The target is a YbjN domain-containing protein from Corynebacterium argentoratense. The site considered here is a surface of β-strands together with neighbouring loops and a helical stretch near the C-terminus, and the binder is a helical minibinder of 68 residues. All structures and binding effects are evaluated computationally, and none is measured.

Target sequence: MPTNSTNDSAHPDACTPVDAERIRAFTYKLGVTATLNGSTVAYAYPEATFGFSVLDIPQQPQQLVSEAVWSSAVPTQDAPLVLAACNEWNLHNITPALHFIEPGGDHAGYLALRMHRSAIVDAGLSDNQLGAFITTTIELGRRCCAWLETQLPNAINAADVKGQ

Starting binder sequence: MRKEISGDEFLKRFQEKRKERGLPPLQIDPVDEAIIANGEPPKVKYLAEVFLGEDPENKEIIKEIFDE

The predicted pose of the binder on its target:
């Protein structure tokens, strides 16, 4: 005899395709406003904005990709510290992958730190899997930013860099 | 000197400036574009330089926009 109730999960275990609408749906669970820009969703935090997109490269499995840039810029004279910090983080943390780049313009003379994470999603993700990816990406990325504050004492808020 | 515009306003002006120079619209990586668009206004210039500033023409356009 069947019971009158079943375990009714509003987040079924089925893996369904990932798209921007599904990613944006987590706004209300994260307590921050997400924006949708075309097929990409962004979650803004003071120390970094986290962008999420589904990437389709021919002959490769579909990927869910996250990128973020730390809000602080580091003077280029500290490049050895930045390299050491990136190596140290990546040695001990699978995600996010951390690297630096050299911006141009008024931020010439500074280095920027960029965080990256991806997962193969061509078989789809359940709601729980997608939620876990988004929340851990943001949590670990914010942890990386906080850690960078402890490693790079000369970093300054990029908004405070004066143009010439 | 104007230093604070929204990321969406920046992206709109950026493509307009490219069109004025006879250039096609730039195909920006969707994740990079979203990060710029949602950047806090004081950081939009930095994000633009990080993602778009390698190309000398784009660098000049970024400078024009923020020097207005």
């Amino acid at each position: 005899m069947p019971t009158n109730s079943t375990n009714d999960s509003a987040h079924p275990d089925a893996c369904t395709p990932v798209d921007a609408e599904r990613i944006r749906a987590f706004t209300y669970k994260l307590g921050v406003t997400a924006t949708l820009n075309g097929s990409t969703v962004a979650y803004a935090y003071p120390e970094a904005t986290f962008g999420f997109s589904v990437l389709d490269i021919p002959q490769q499995p579909q990927q869910l990709v996250s990128e973020a840039v730390w809000s602080s810029a580091v003077p280029t004279q500290d490049a050895p510290l930045v390299l050491a910090a990136c190596n140290e983080w990546n040695l001990h943390n699978i995600t996010p992958a951390l690297h630096f780049i050299e911006p141009g313009g008024d931020h010439a003379g500074y280095l920027a730190l960029r965080m990256h994470r991806s997962a193969i999603v061509d078989a789809g993700l359940s709601d729980n899997q997608l939620g876990a990816f988004i929340t851990t990406t943001i949590e670990l990325g914010r942890r990386c930013c906080a850690w960078l504050e402890t490693q790079l004492p000369n970093a300054i808020n990029a908004a405070d860099v004066k143009g010439q | 000197m104007r230093k604070e515009i929204s990321g969406d306003e920046f992206l709109k002006r950026f493509q307009e400036k490219r069109k004025e120079r006879g250039l096609p619209p730039l195909q920006i990586d969707p994740v990079d574009e979203a990060i710029i668009a949602n950047g806090e206004p004081p950081k939009v210039k930095y994000l633009a330089e990080v993602f778009l500033g390698e190309d000398p023409e784009n660098k000049e356009i970024i400078k024009e926009i923020f020097d207005e």

Each mutant is made from, and compared with, the best design so far, called the parent. Edits always refer to the binder. The first parent is the starting design, which has no reliably modelled position on the target.

## Mutant 1: E49D/V50W

There is reason to expect that E49D/V50W makes binding to the target weaker. The edits shorten an acidic side chain and place a bulky indole beside it in helix 3. Neither parent nor mutant docks convincingly, so contacts cannot explain the difference, and the parent is kept.

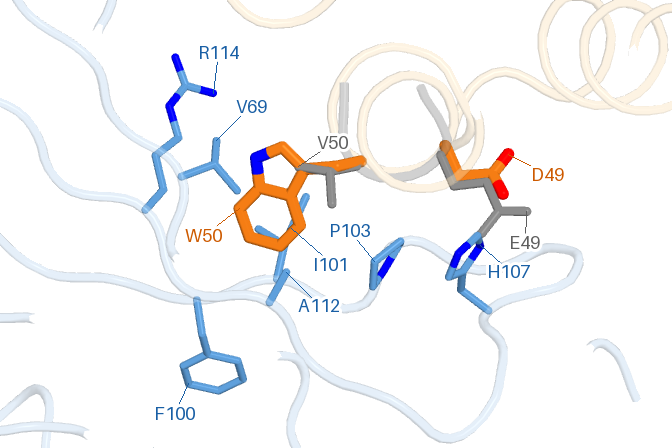
E49D/V50W near target V69, I101, P103 and H107, with old side chains in gray, new ones in orange and target residues in blue. Throughout, dashed lines are the polar contacts of just the one model drawn; some don't hold up in repeat predictions, and the text doesn't count them.

## Mutant 2: D8Q/I35N

The D8Q/I35N mutant should bind the target less avidly than the parent. It removes a charge from helix 1 and turns a hydrophobic residue of helix 2 polar. The complex remains too uncertain to show which change matters, and both are dropped.

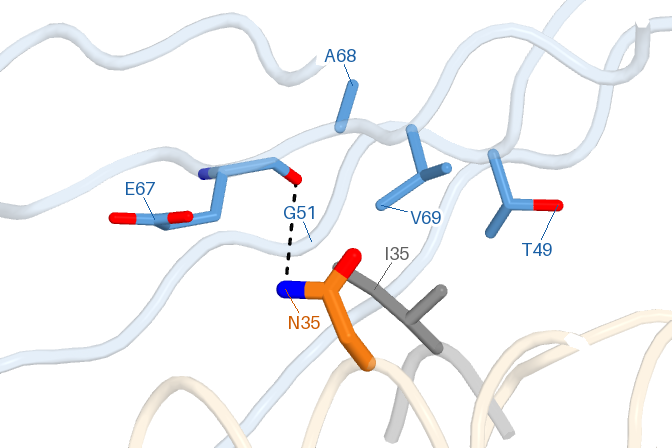
I35N with target T49, G51, E67 and V69.

## Mutant 3: K45W/F51D

The sequence containing K45W/F51D is predicted to bind more loosely. Helix 3 trades a positive charge for an aromatic ring at one position, and a ring for a negative charge at another. Again there is no trustworthy interface to interpret, and the starting design remains the parent.

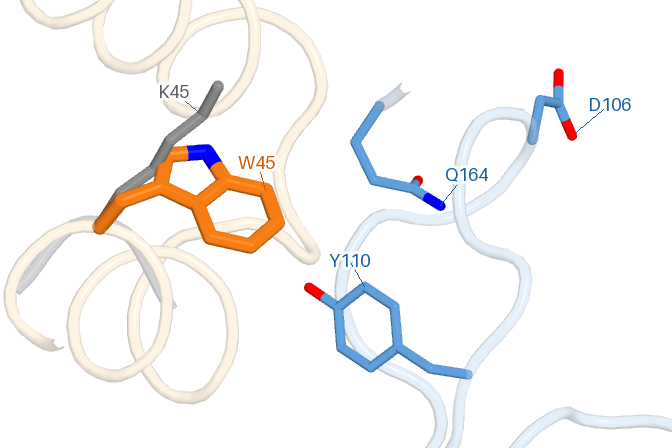
K45W with target D106, Y110 and Q164.

## Mutant 4: V31M/K43N

The predicted effect of V31M/K43N on binding is an improvement, and a defined interface now appears. Binder M31, in helix 2, lies across target strand residues G51, F52, S53, V65, S66 and E67. Binder N43, in helix 3, only brushes target P46, S71, N157 and A159.

Methionine is longer and more flexible than valine, and plausibly settles into the shallow surface left by glycine and serine. Its broad contact suggests an anchor, although the removal of lysine's charge at position 43 may also contribute. Both edits are carried into the new parent.

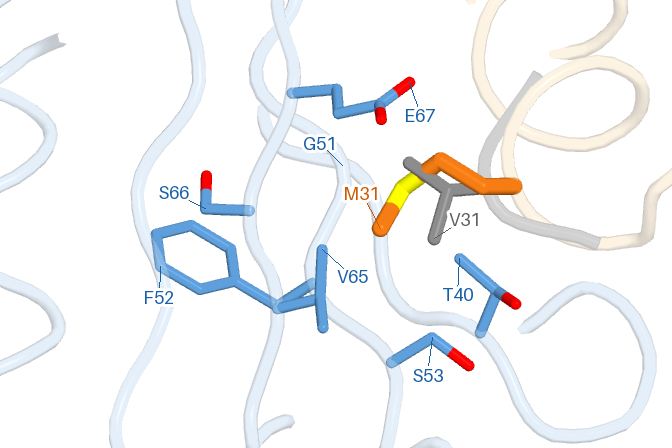
V31M with target G51, F52, S53, V65, S66 and E67.

## Mutant 5: Y46I/G53V

There is reason to expect that Y46I/G53V makes binding much weaker. In the parent, Y46 of helix 3 rests against target A73, H107, A112 and A158, while binder G53, in a loop, grazes target G104. The mutant loses its defined placement. Isoleucine probably cannot cover the surface that a flat ring does, and valine may restrict a loop that relies on glycine's flexibility. Neither edit is retained.

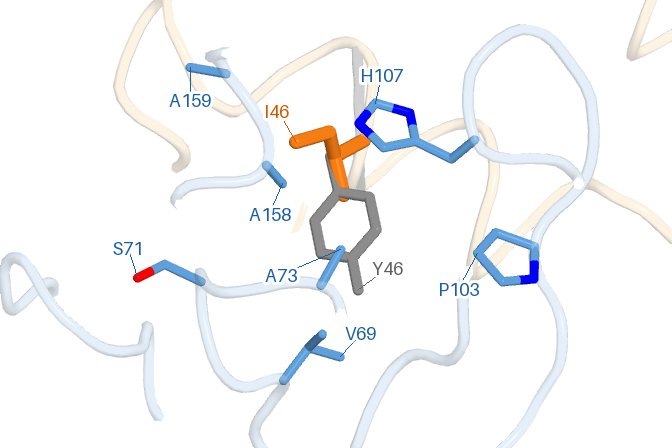
Y46I laid onto the parent's pose, with target A73, P103, H107 and A158.

## Mutant 6: N38F/E49I

The N38F/E49I mutant should bind far less avidly than the parent. Binder N38, in helix 2, hydrogen-bonds to target T35 and sits against T35 and A42. Binder E49 lies along target G104 and G105, and forms hydrogen bonds with the backbone of target D106 and H107 and with the H107 side chain. The hydrophobic replacements cannot supply these bonds, which may be why no dependable complex emerges. The parent stands.

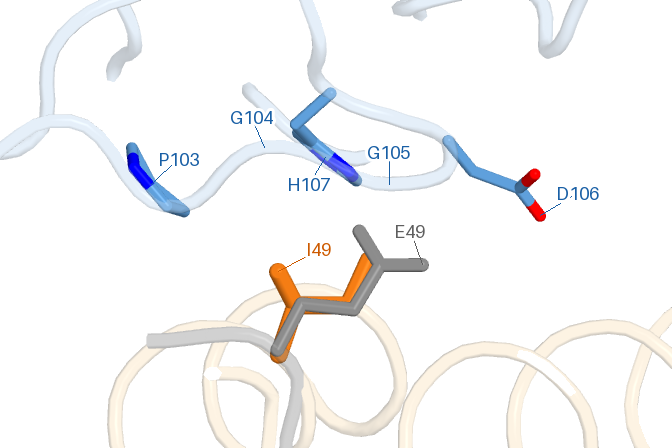
E49I beside the target loop from P103 to H107.

## Mutant 7: E40W/Y46M

The sequence containing E40W/Y46M is predicted to bind much more loosely. The parent's loop residue E40 only skims target A44, Y45, P46 and T49, whereas its Y46 is well seated. With the mutant's position unresolved, one can only infer that methionine, like isoleucine, substitutes poorly for the ring, or that tryptophan crowds the loop. The pair is discarded.

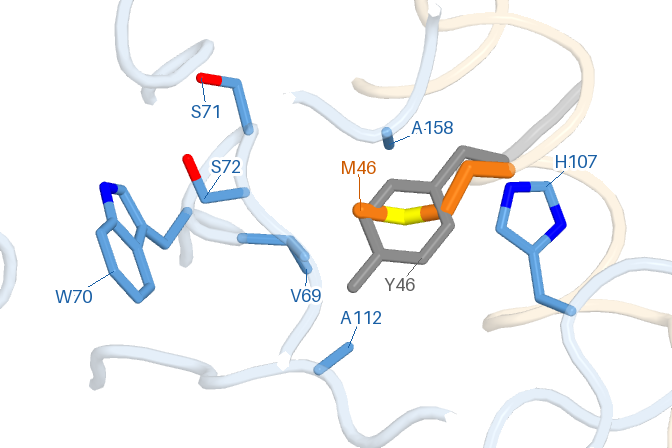
Y46M with target S71, H107, A112 and A158.

## Mutant 8: E49K/K63Q

The predicted effect of E49K/K63Q is a large reduction in binding, and the complex becomes indeterminate. Binder K63, in helix 4, has only a marginal contact with target D106. Binder E49 lies close to that same acidic residue, so reversing its charge might seem attractive. However, lysine cannot accept hydrogen bonds as a carboxylate does, and those bonds probably outweigh the repulsion, though K63Q may share in the loss. The parent is unchanged.

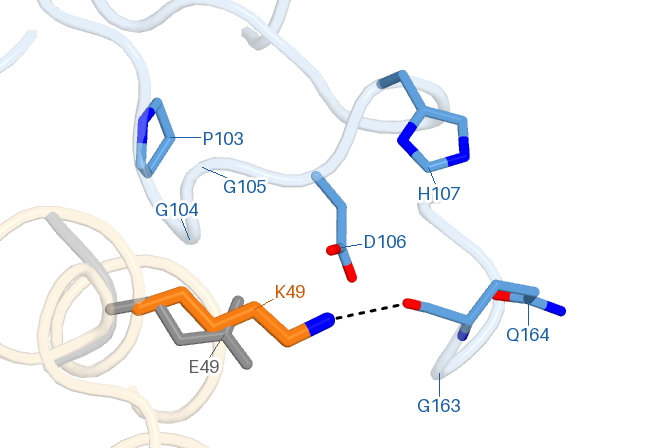
E49K with target G104, G105, D106 and H107.

## Mutant 9: M1N/I35F

There is reason to expect that M1N/I35F weakens binding. In the parent, the terminal M1 leans on target Q164, and I35 fits against target T49, G51 and E67. The mutant has no secure placement. Phenylalanine may be too large for this strand surface, but its effect cannot be separated from the loss of methionine. Neither edit goes forward.

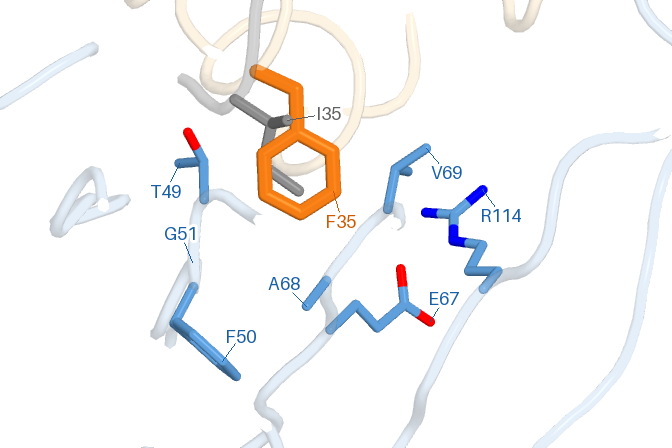
I35F with target T49, G51, E67 and V69.

## Mutant 10: Y46F/E49M

The Y46F/E49M mutant should bind less avidly than the parent, and it too lacks a reliable docking. Phenylalanine keeps the ring that meets target A73, H107, A112 and A158, while methionine gives up the hydrogen bonds to the D106–H107 loop. The predicted loss is smaller than in the earlier mutants of this parent at either position, consistent with some value in the ring, although the accompanying edits differ. The parent is retained.

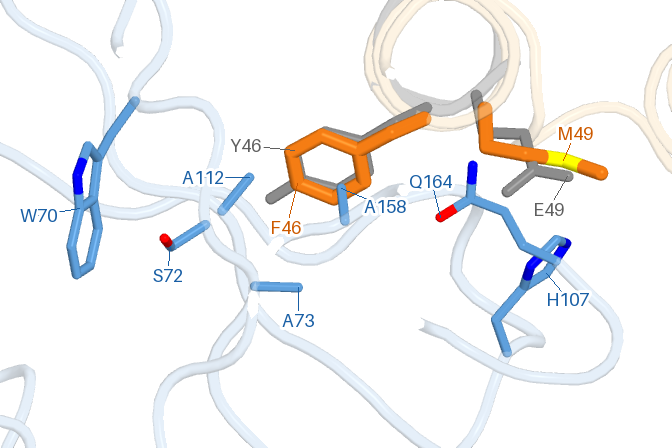
Y46F/E49M with target A73, H107, A112 and A158.

## Mutant 11: N38H

The sequence containing N38H is predicted to bind more loosely. Histidine preserves both the hydrogen bond to target T35 and the packing against T35 and A42, so the local contacts do not explain the decline. Nearby, binder I35 loses contact with target T49, perhaps because the larger side chain shifts helix 2. Asparagine stays.

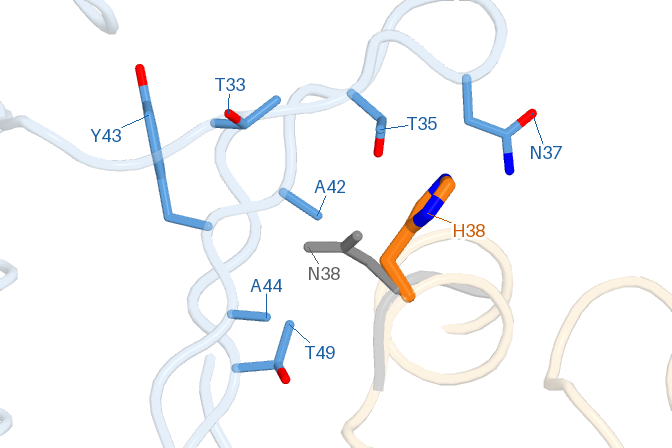
N38H with target T35, N37, A42 and T49.

## Mutant 12: N43T/L47V

The predicted effect of N43T/L47V is a large reduction in binding. The parent's N43 makes only glancing contacts, but its L47 packs against target V69, and the mutant cannot be placed with confidence. Valine may fall short of V69, and both new residues are β-branched, a shape that could destabilize helix 3. Both are set aside.

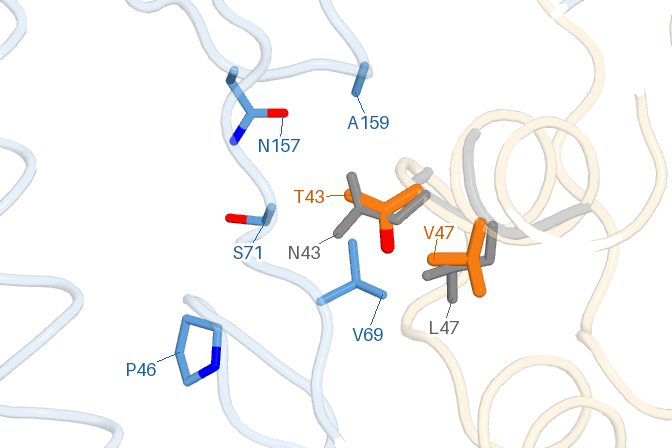
N43T/L47V with target P46, V69, S71, N157 and A159.

## Mutant 13: E33R

There is reason to expect that E33R makes binding stronger. In helix 2, the glutamate just reaches target N37, and the arginine lightly touches N37 and G38. Meanwhile, binder I35 loses target T49 and binder V50 loses target V69, so the contacts offer little explanation. A long hydrogen-bond donor may suit this polar edge, or the positive charge may complement a target that is acidic overall. E33R joins the parent.

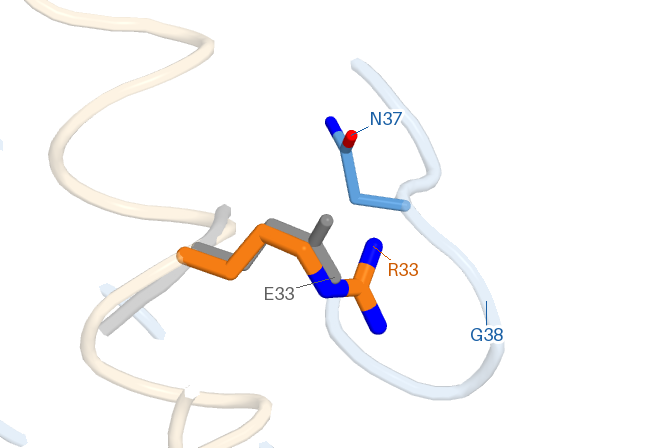
E33R with target N37 and G38.

## Mutant 14: A37F/L47F

The A37F/L47F mutant should bind far less avidly than the parent. Binder A37, in helix 2, is in faint contact with target N37, and binder L47 rests on target V69. With phenylalanine at both positions, no credible complex is found. Either ring could obstruct the fit. Together with L47V, this suggests that leucine's size and shape matter, though neither substitution is tested alone. The parent is kept.

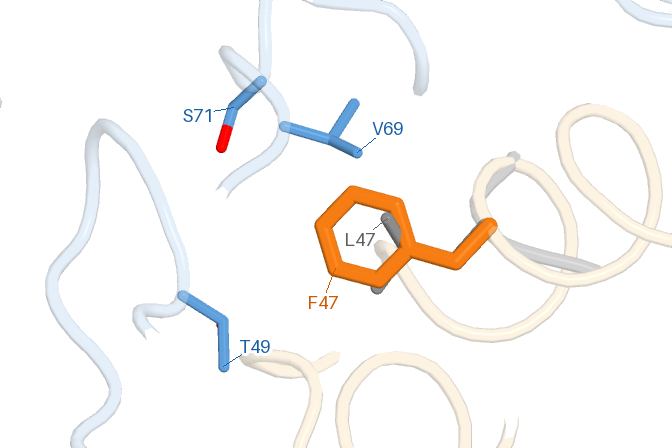
L47F with target T49, V69 and S71.

## Mutant 15: N43L/K59V

The sequence containing N43L/K59V is predicted to bind more tightly. Where asparagine only brushes the target, binder L43 packs against target S71, A158 and A159. In helix 4, V59 retains the contact that lysine makes with target G105. Leucine favors helices, unlike the threonine tried earlier, and offers a nonpolar surface to the alanines. It is a plausible source of the gain, but K59V may contribute, and both edits pass into the new parent.

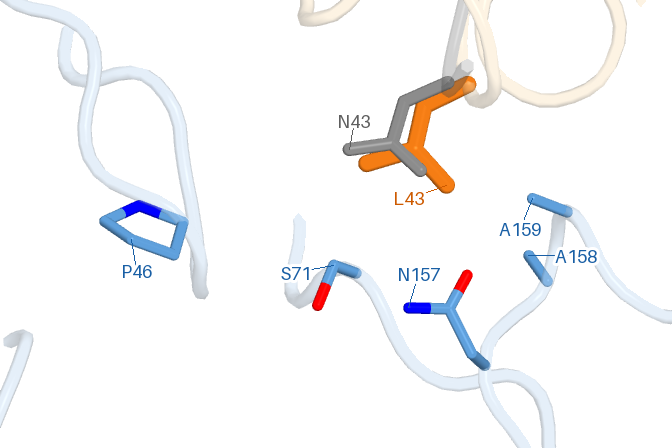
N43L with target S71, N157, A158 and A159.

## Mutant 16: E40S

The predicted effect of E40S on binding is roughly neutral. The parent's glutamate makes slight contact with target A44, and serine has no persistent target contact. This loop side chain appears to contribute little, and the parent is left as it is.

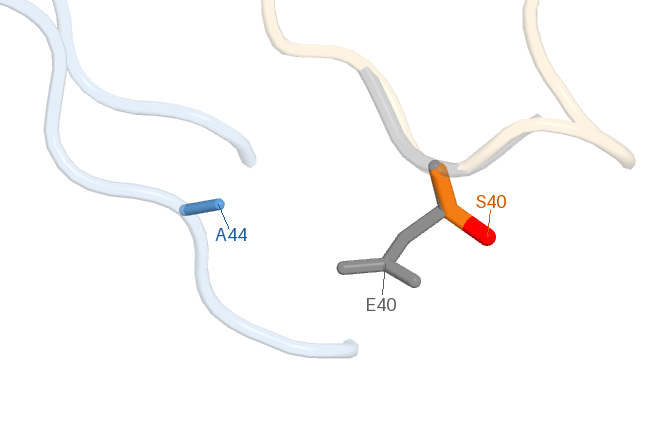
E40S with target A44.

## Mutant 17: Y46D

There is reason to expect that Y46D makes binding much weaker. The ring that covers target A73, H107, A112 and A158 is replaced by a short carboxylate, and the defined interface disappears. This single edit isolates the importance of position 46. Aspartate presumably leaves the patch unfilled and brings charge to a largely nonpolar surface, so tyrosine is retained.

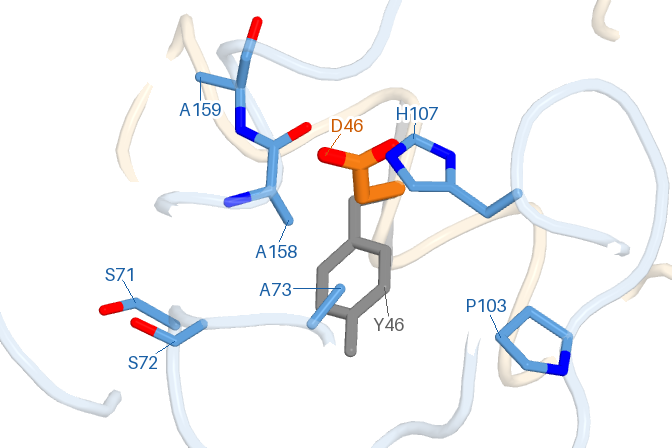
Y46D laid onto the parent's pose, with target A73, P103, H107 and A158.

## The resulting design

The best design is mutant 15, which differs from the start by V31M/E33R/K43L/K59V. It has a confidently modelled interface and is predicted to bind far better than the starting design.

Final binder sequence: MRKEISGDEFLKRFQEKRKERGLPPLQIDPMDRAIIANGEPPLVKYLAEVFLGEDPENVEIIKEIFDE

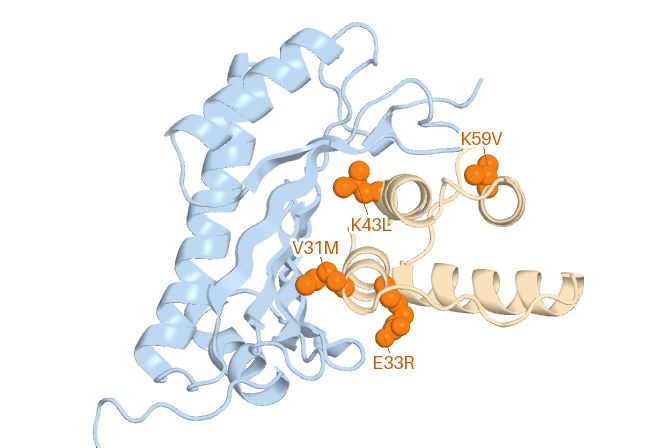
The whole final complex, with the target in pale blue, the binder in pale orange and side chains that differ from the start as orange spheres.

The predictions favor a binder that presents hydrophobic side chains from helices 2 and 3. In helix 2, a flexible M31 spreads over the target strands around G51 and V65, and I35 meets target E67. In helix 3, an aromatic Y46 covers the patch around target H107 and A112, while L43 reaches the target's C-terminal alanines. Binder L47 and F51 rest on target V69, and binder V50 on target I101, P103 and A112.

Around this packing, the favored polar residues are a compact N38 bonded to target T35, an R33 that in the final model hydrogen-bonds to target N37, and an E49 bonded to the target's D106–H107 loop. Salt bridges join binder D32 to target R114 and binder K45 to target D106, although their individual value is untested.

The predictions argue most clearly against aspartate at binder position 46 and, less strongly, histidine at 38. Paired edits also caution against replacing Y46 or E49, or resizing I35 or L47, whereas position 40 tolerates a small polar residue.